# Mutating a nanobody against an inhibitor I9 domain

The target is an inhibitor I9 domain-containing protein from the fungal family Dacrymycetaceae, possibly just one domain of it.

Target sequence: MSSQKFLVLVDKSATQAQMDQTASDIESKGGKIVDTWTSALKGFSVEISPEDLKGLQSLQGSNNFISTIEPDGEVRIN

Starting nanobody: QVQLVESGGGLVQAGGSLRLSCAVSGRIRISAVIGWFRQAPGKEREFVATIARIIDFTLYADSVKGRFTISRDTAKNMVFLQMNSLKIEDTALYYCAVLNNPDFDKLMEAEMYDYWGQGTQVTVSS

Predicted complex (target, then binder):
Amino acid sequence: MSSQKFLVLVDKSATQAQMDQTASDIESKGGKIVDTWTSALKGFSVEISPEDLKGLQSLQGSNNFISTIEPDGEVRIN
Amino acid sequence: QVQLVESGGGLVQAGGSLRLSCAVSGRIRISAVIGWFRQAPGKEREFVATIARIIDFTLYADSVKGRFTISRDTAKNMVFLQMNSLKIEDTALYYCAVLNNPDFDKLMEAEMYDYWGQGTQVTVSS
Repeated sequence: MSSQKFLVLVDKSATQAQMDQTASDIESKGGKIVDTWTSALKGFSVEISPEDLKGLQSLQGSNNFISTIEPDGEVRIN
Repeated sequence: QVQLVESGGGLVQAGGSLRLSCAVSGRIRISAVIGWFRQAPGKEREFVATIARIIDFTLYADSVKGRFTISRDTAKNMVFLQMNSLKIEDTALYYCAVLNNPDFDKLMEAEMYDYWGQGTQVTVSS
């Protein structure tokens, strides 16, 4: 099954320890962290299978530092 | 596969205002950012501002904070740069650029941007 990409954004007030915990939470739900951002914004690019997606989305309820989980993909604009 | 068309450049007196526009078309990622860079003669391309296409995110160079505002109209696939309190030092060729798969830690680096417009000239006179 092909994986999908998501942006997992973290509150700018998060410490590095909270970023590390969030990375661990994402991985515990089957997410694969492709990229991590700590400067202009805080967050992760995450690949995840469709089967695991609900688990990833549940992190917004259980991890207070996650502000947004947004799907990523290609679109055509005219 | 992305086209960018800038407009709105011109000649303006110091202290004045201009509004630049960038029309974006083609195949783009949801996560893309669209930015403005500028280049004065004999200088390297300099980051001005960038805005994410979907998420609520903007970033400004220190030299323009408080004077320039980047904005978007997603329905029209347009990005704008409102430039107020213009200085002679703001004279440059202004480019719109897309970074289609952004590293949000490297948004100020011109070499990271994938697609570029032809530029629009802004000239600030005393």

Numbering runs sequentially along each chain, without an antibody scheme. The site includes the target's C-terminal stretch, E70 to N78, which the nanobody's CDR1 loop follows. CDR2 and CDR3 reach a patch from target W37 to L41, and target K5, L7 and L9 lie on a strand within the site.

All structures are computed, and each outcome comes from comparing predicted interfaces, with nothing measured. Every trial mutates the best design so far, and only improvements carry forward.

## Trial 1

Q: What does I to T at position 54 do?

A: The mutant ranks better and becomes the best design so far. Neither residue at this CDR2 position holds a steady contact with the target, so contacts do not explain the gain.

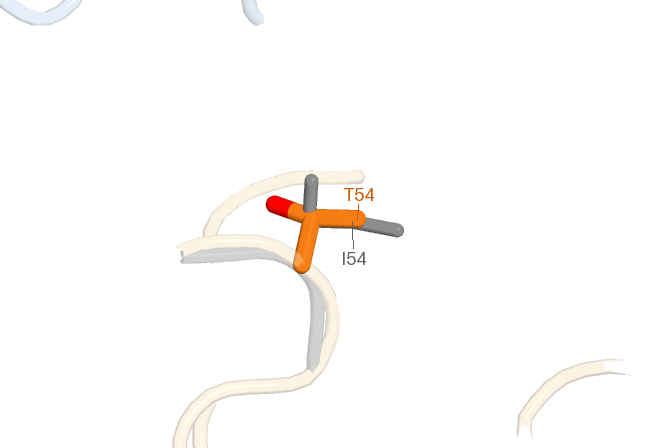
I to T at position 54, with the old side chain gray and the new one orange; target residues, blue in the close-ups, are too distant to appear here. The close-ups each come from a single predicted structure, whose polar contacts are dashed; a bond that most other predictions lack is treated as absent in the text.

## Trial 2

Q: How does F to W at position 57 fare?

A: It is predicted to bind far worse. In CDR2, F57 rests against target A40 and L41. W keeps both contacts and adds a hydrogen bond to the A40 backbone, while binder L59 loses touch with A40. The larger, more polar ring may suit this hydrophobic spot poorly.

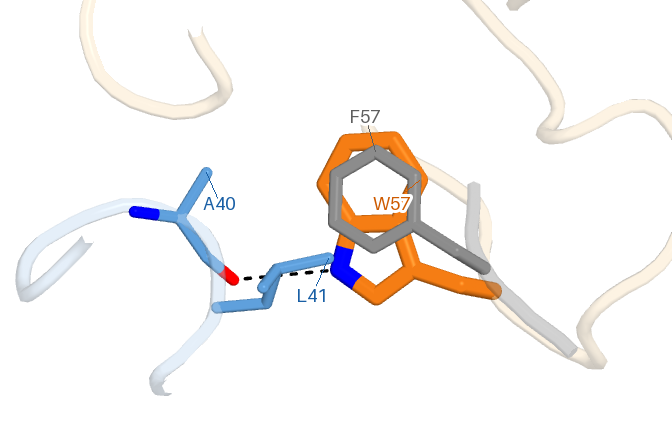
F to W at position 57, with target A40 and L41.

## Trial 3

Q: What follows from I to R at position 28?

A: A large predicted loss. I28, in CDR1, forms a backbone hydrogen bond with target V75 and leans on target I77. With R, the nanobody has no reliable placement. A long, charged side chain is probably a poor neighbour for I77.

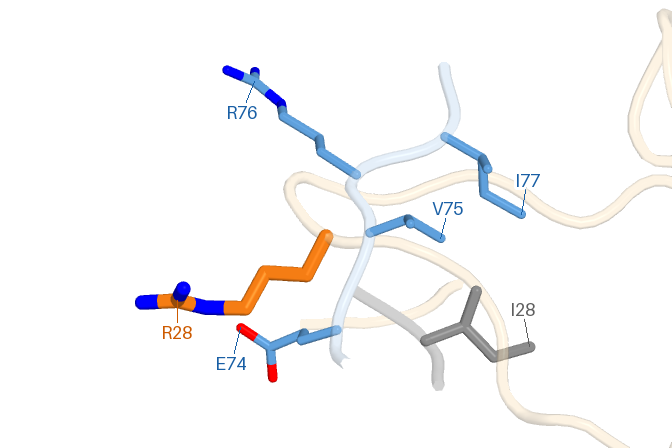
I to R at position 28, overlaid on the earlier design's pose, with target E74, V75, R76 and I77.

## Trial 4

Q: What about I to T at position 28?

A: This is expected to reduce affinity sharply. The backbone bond to target V75 survives, but both position 28 and binder V24 lose contact with target I77. Binder I30 gains a hydrogen bond to target D72, and binder R53 meets V75, apparently without making up for the lost hydrophobic packing.

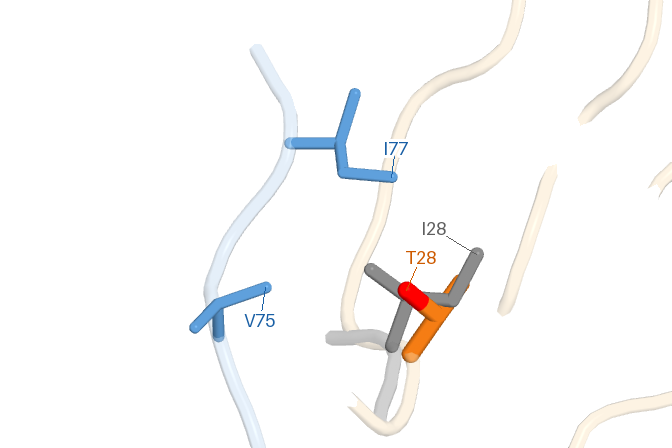
I to T at position 28, with target V75 and I77.

## Trial 5

Q: How does F to L at position 104 turn out?

A: The mutant is a far poorer predicted binder. F104, in CDR3, sits against target W37 and L41, whereas the L version yields no dependable pose. L is also hydrophobic, so the size and flat shape of the ring probably matter.

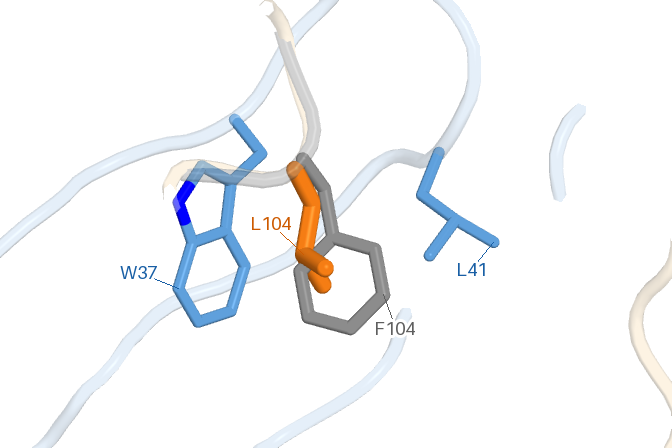
F to L at position 104, with target W37 and L41.

## Trial 6

Q: What is the effect of S to V at position 31?

A: It ranks far worse. S31, in CDR1, touches target L7 and hydrogen bonds to target D72 through both backbone and side chain. V touches both residues but makes neither bond, and binder V24, R29 and I30 each lose a contact. The acidic D72 seems to need the hydroxyl that V lacks.

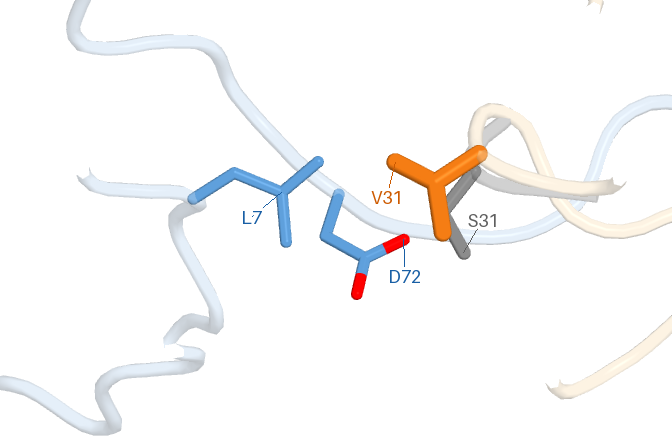
S to V at position 31, with target L7 and D72.

## Trial 7

Q: What happens with I to W at position 30?

A: Predicted binding is worse. I30, in CDR1, lies against target D72, G73 and V75, with a backbone hydrogen bond to G73. W keeps that bond but no longer packs against G73. A broad, rigid ring may fit awkwardly here.

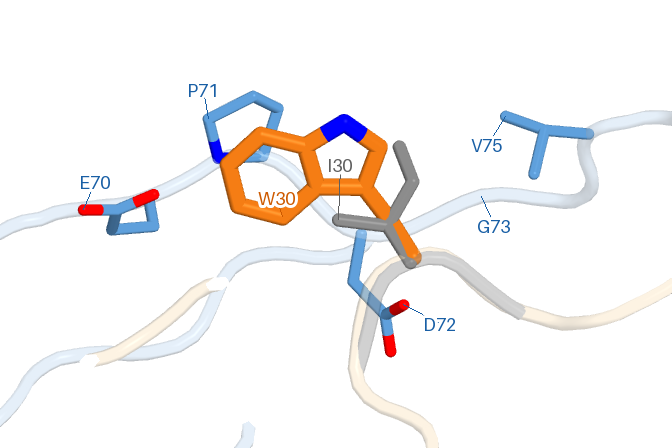
I to W at position 30, with target E70, P71, D72, G73 and V75.

## Trial 8

Q: How does R to L at position 29 compare?

A: The result is a predicted loss. R29, in CDR1, forms a salt bridge with target D72, though it lies near the positive target K5. L gives up both, stays against target G73 and reaches E74. Binder I30 and N101 gain hydrogen bonds to D72 and K5 respectively, yet the salt bridge appears to be worth more.

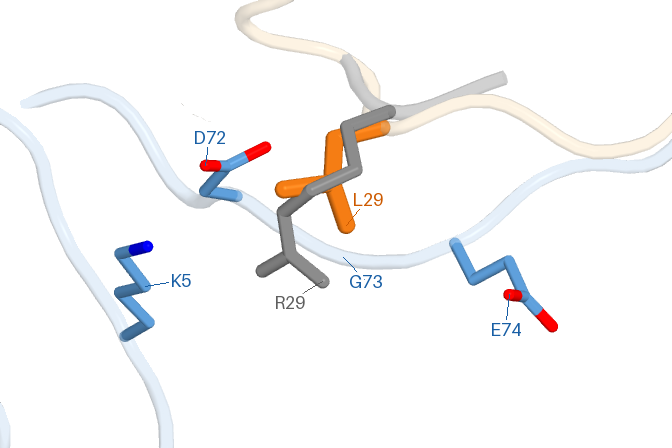
R to L at position 29, with target K5, D72, G73 and E74.

## Trial 9

Q: What does I to R at position 30 bring?

A: It is expected to enhance affinity, and R30 joins T54 in the best design so far. Like I, R touches target D72 and V75 and bonds to the G73 backbone. It adds a salt bridge with target E70, plus packing and a hydrogen bond to the P71 backbone. Its long, flexible chain likely preserves packing while delivering a charge that neither I nor W offers.

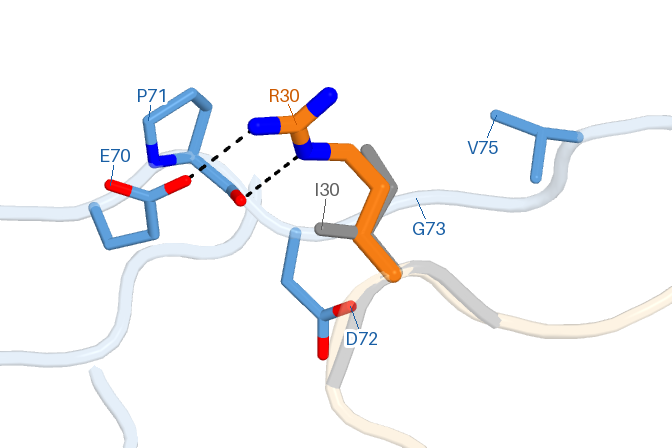
I to R at position 30, with target E70, P71, D72, G73 and V75.

## Trial 10

Q: Where does F to Y at position 57 lead?

A: To a much poorer predicted binder. Y meets target A40 and L41 just as F does, but binder I55 loses contact with target E70, and binder L59 with A40. Both Y and W add bulk and a polar group, either of which may unsettle CDR2.

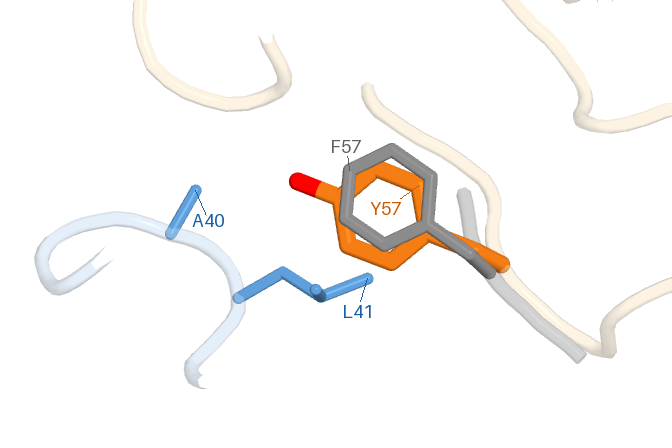
F to Y at position 57, with target A40 and L41.

## Trial 11

Q: What comes of D to M at position 105?

A: Predicted affinity falls steeply. D105, in CDR3, touches target W37 and S39 and hydrogen bonds to the backbone of target T38 and S39. M lies against all three but loses the bonds, and nearby CDR2 contacts rearrange. Packing alone seems unable to replace a carboxylate that accepts bonds from this loop.

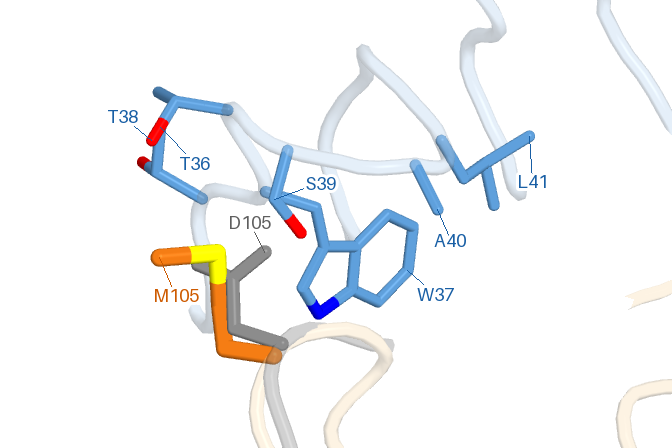
D to M at position 105, with the target stretch from T36 to L41.

## Trial 12

Q: How does F to W at position 104 rank?

A: Far worse. W contacts target W37 and L41, as F does, so the contacts leave the loss unexplained. Taken with the L mutant, it suggests a space closely matched to F.

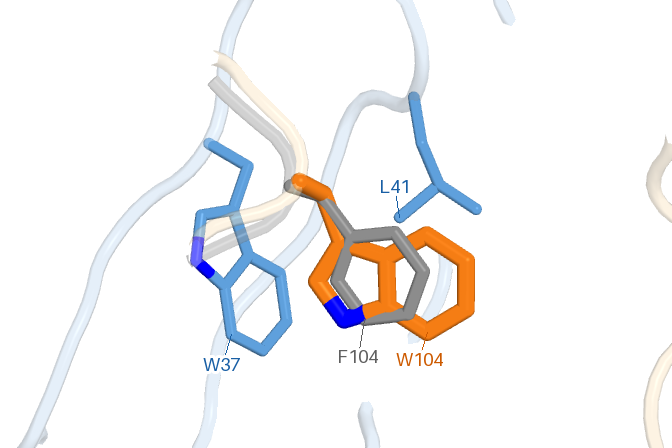
F to W at position 104, with target W37 and L41.

## Trial 13

Q: What does I to V at position 28 change?

A: Predicted binding is about the same, and I28 stays. V retains the backbone bond to target V75 and the packing against target I77. Since T has nearly the same shape as V, hydrophobic character appears to be what counts.

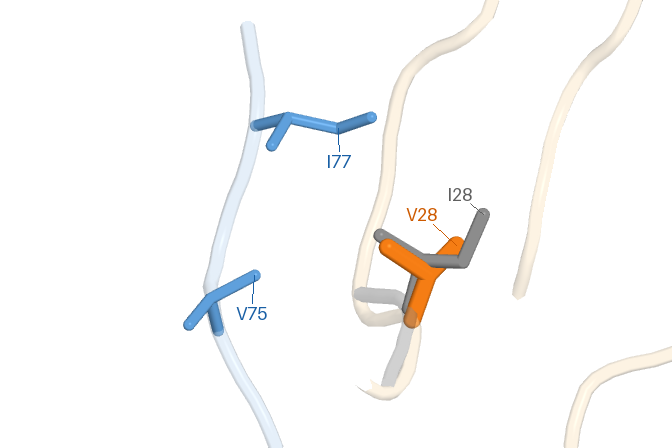
I to V at position 28, with target V75 and I77.

## Trial 14

Q: How does D to S at position 105 perform?

A: It gives a large predicted loss. S only grazes target W37 and makes neither of D's bonds to target T38 and S39. CDR2 contacts shift, and binder R30 loses its packing against target D72. Though polar, S is probably too short to stand in for the carboxylate.

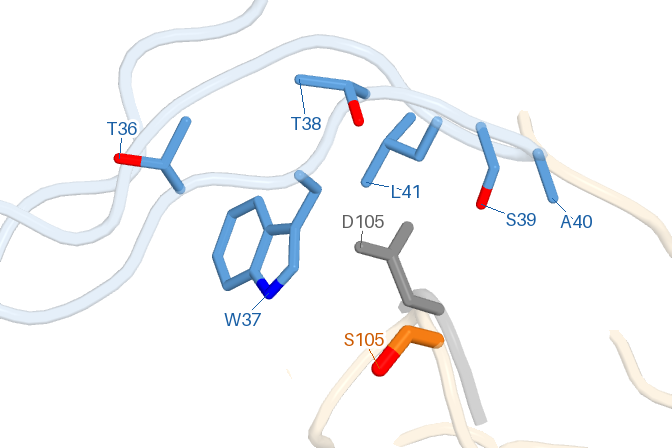
D to S at position 105, with the target stretch from T36 to L41.

## Trial 15

Q: What results from L to Q at position 99?

A: A predicted gain, so Q99 enters the best design so far. Neither residue at this CDR3 position steadily touches the target, and the contacts do not account for the improvement. Binder L59 loses its contact with target A40, which suggests that contact is dispensable.

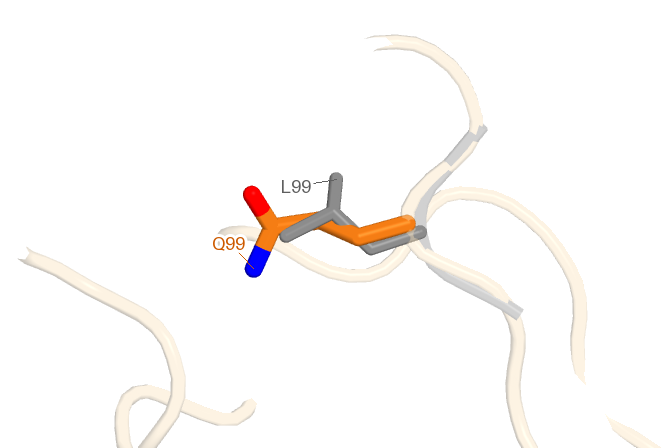
L to Q at position 99, with no target residue near enough to draw.

## Trial 16

Q: And R to Y at position 27?

A: The mutant ranks about level, and R27 stays. In CDR1, R27 lies against target E74 and R76, forming a salt bridge with the first while facing a like charge in the second. Y touches both and hydrogen bonds to R76. That bond and the relieved repulsion plausibly offset the lost bridge.

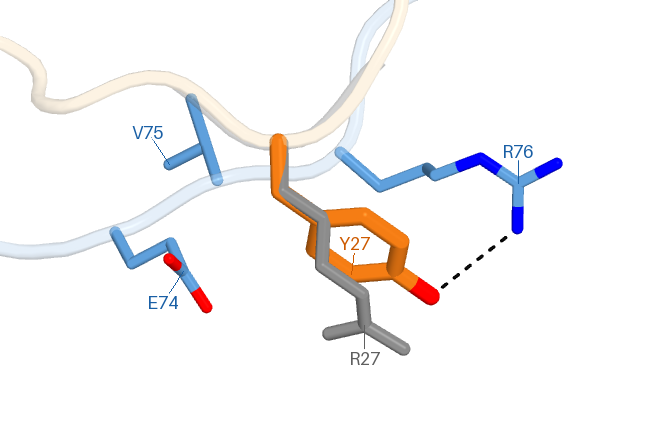
R to Y at position 27, with target E74, V75 and R76.

## Trial 17

Q: What is the outcome of G to L at position 26?

A: The mutant is predicted to bind much worse. G26, in CDR1, makes a backbone hydrogen bond with target I77, which L merely brushes. Binder S25 and R27 lose packing against target N78 and E74 respectively, and binder R30 loses its salt bridge to target E70. The loop may need glycine's small size or backbone freedom.

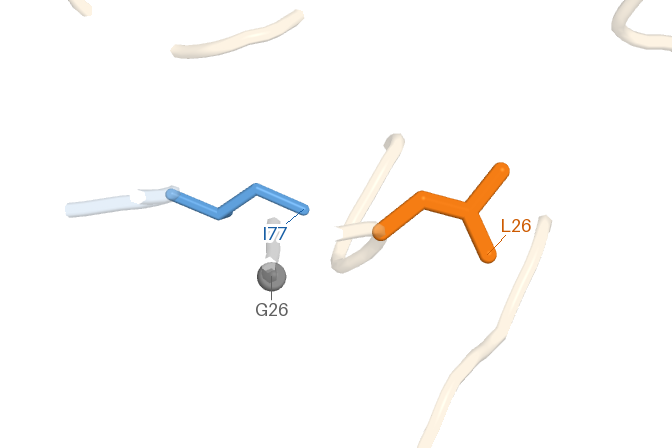
G to L at position 26, with target I77.

## The best design

The best design overall carries I to T at position 54, I to R at position 30 and L to Q at position 99. It ranks far better than the start, and its interface is predicted with confidence.

Final nanobody: QVQLVESGGGLVQAGGSLRLSCAVSGRIRRSAVIGWFRQAPGKEREFVATIARTIDFTLYADSVKGRFTISRDTAKNMVFLQMNSLKIEDTALYYCAVQNNPDFDKLMEAEMYDYWGQGTQVTVSS

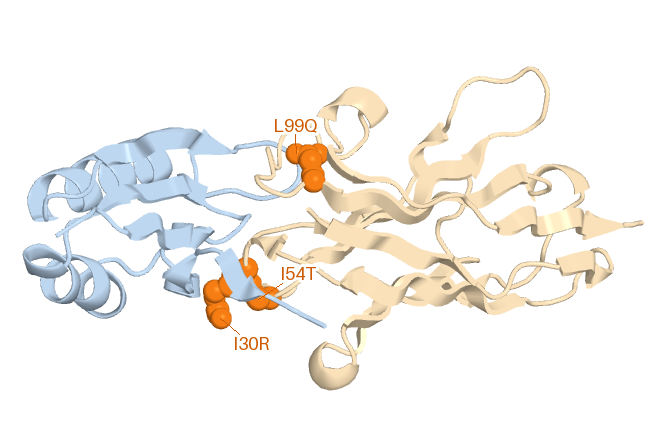
The final complex, with the target pale blue, the binder pale orange and the mutated side chains as orange spheres.

## What this target wants

The predictions favor a CDR1 whose backbone bonds to target G73, V75 and I77, with G at binder position 26 and hydrophobic I or V at 28. The target's acidic E70 and D72 are best met by R at 30, R at 29 and S at 31. Position 27 accepts R or Y.

Around target W37 to L41, they favor F at binder positions 57 and 104, and D at 105 to hydrogen bond with the loop backbone. T54 and Q99 are favored too, for reasons the contacts do not reveal.

They argue against enlarging either F or shrinking F104, placing polar residues at 28, adding bulk at 26 or a large ring at 30, and giving up the polar contacts at 29, 31 and 105.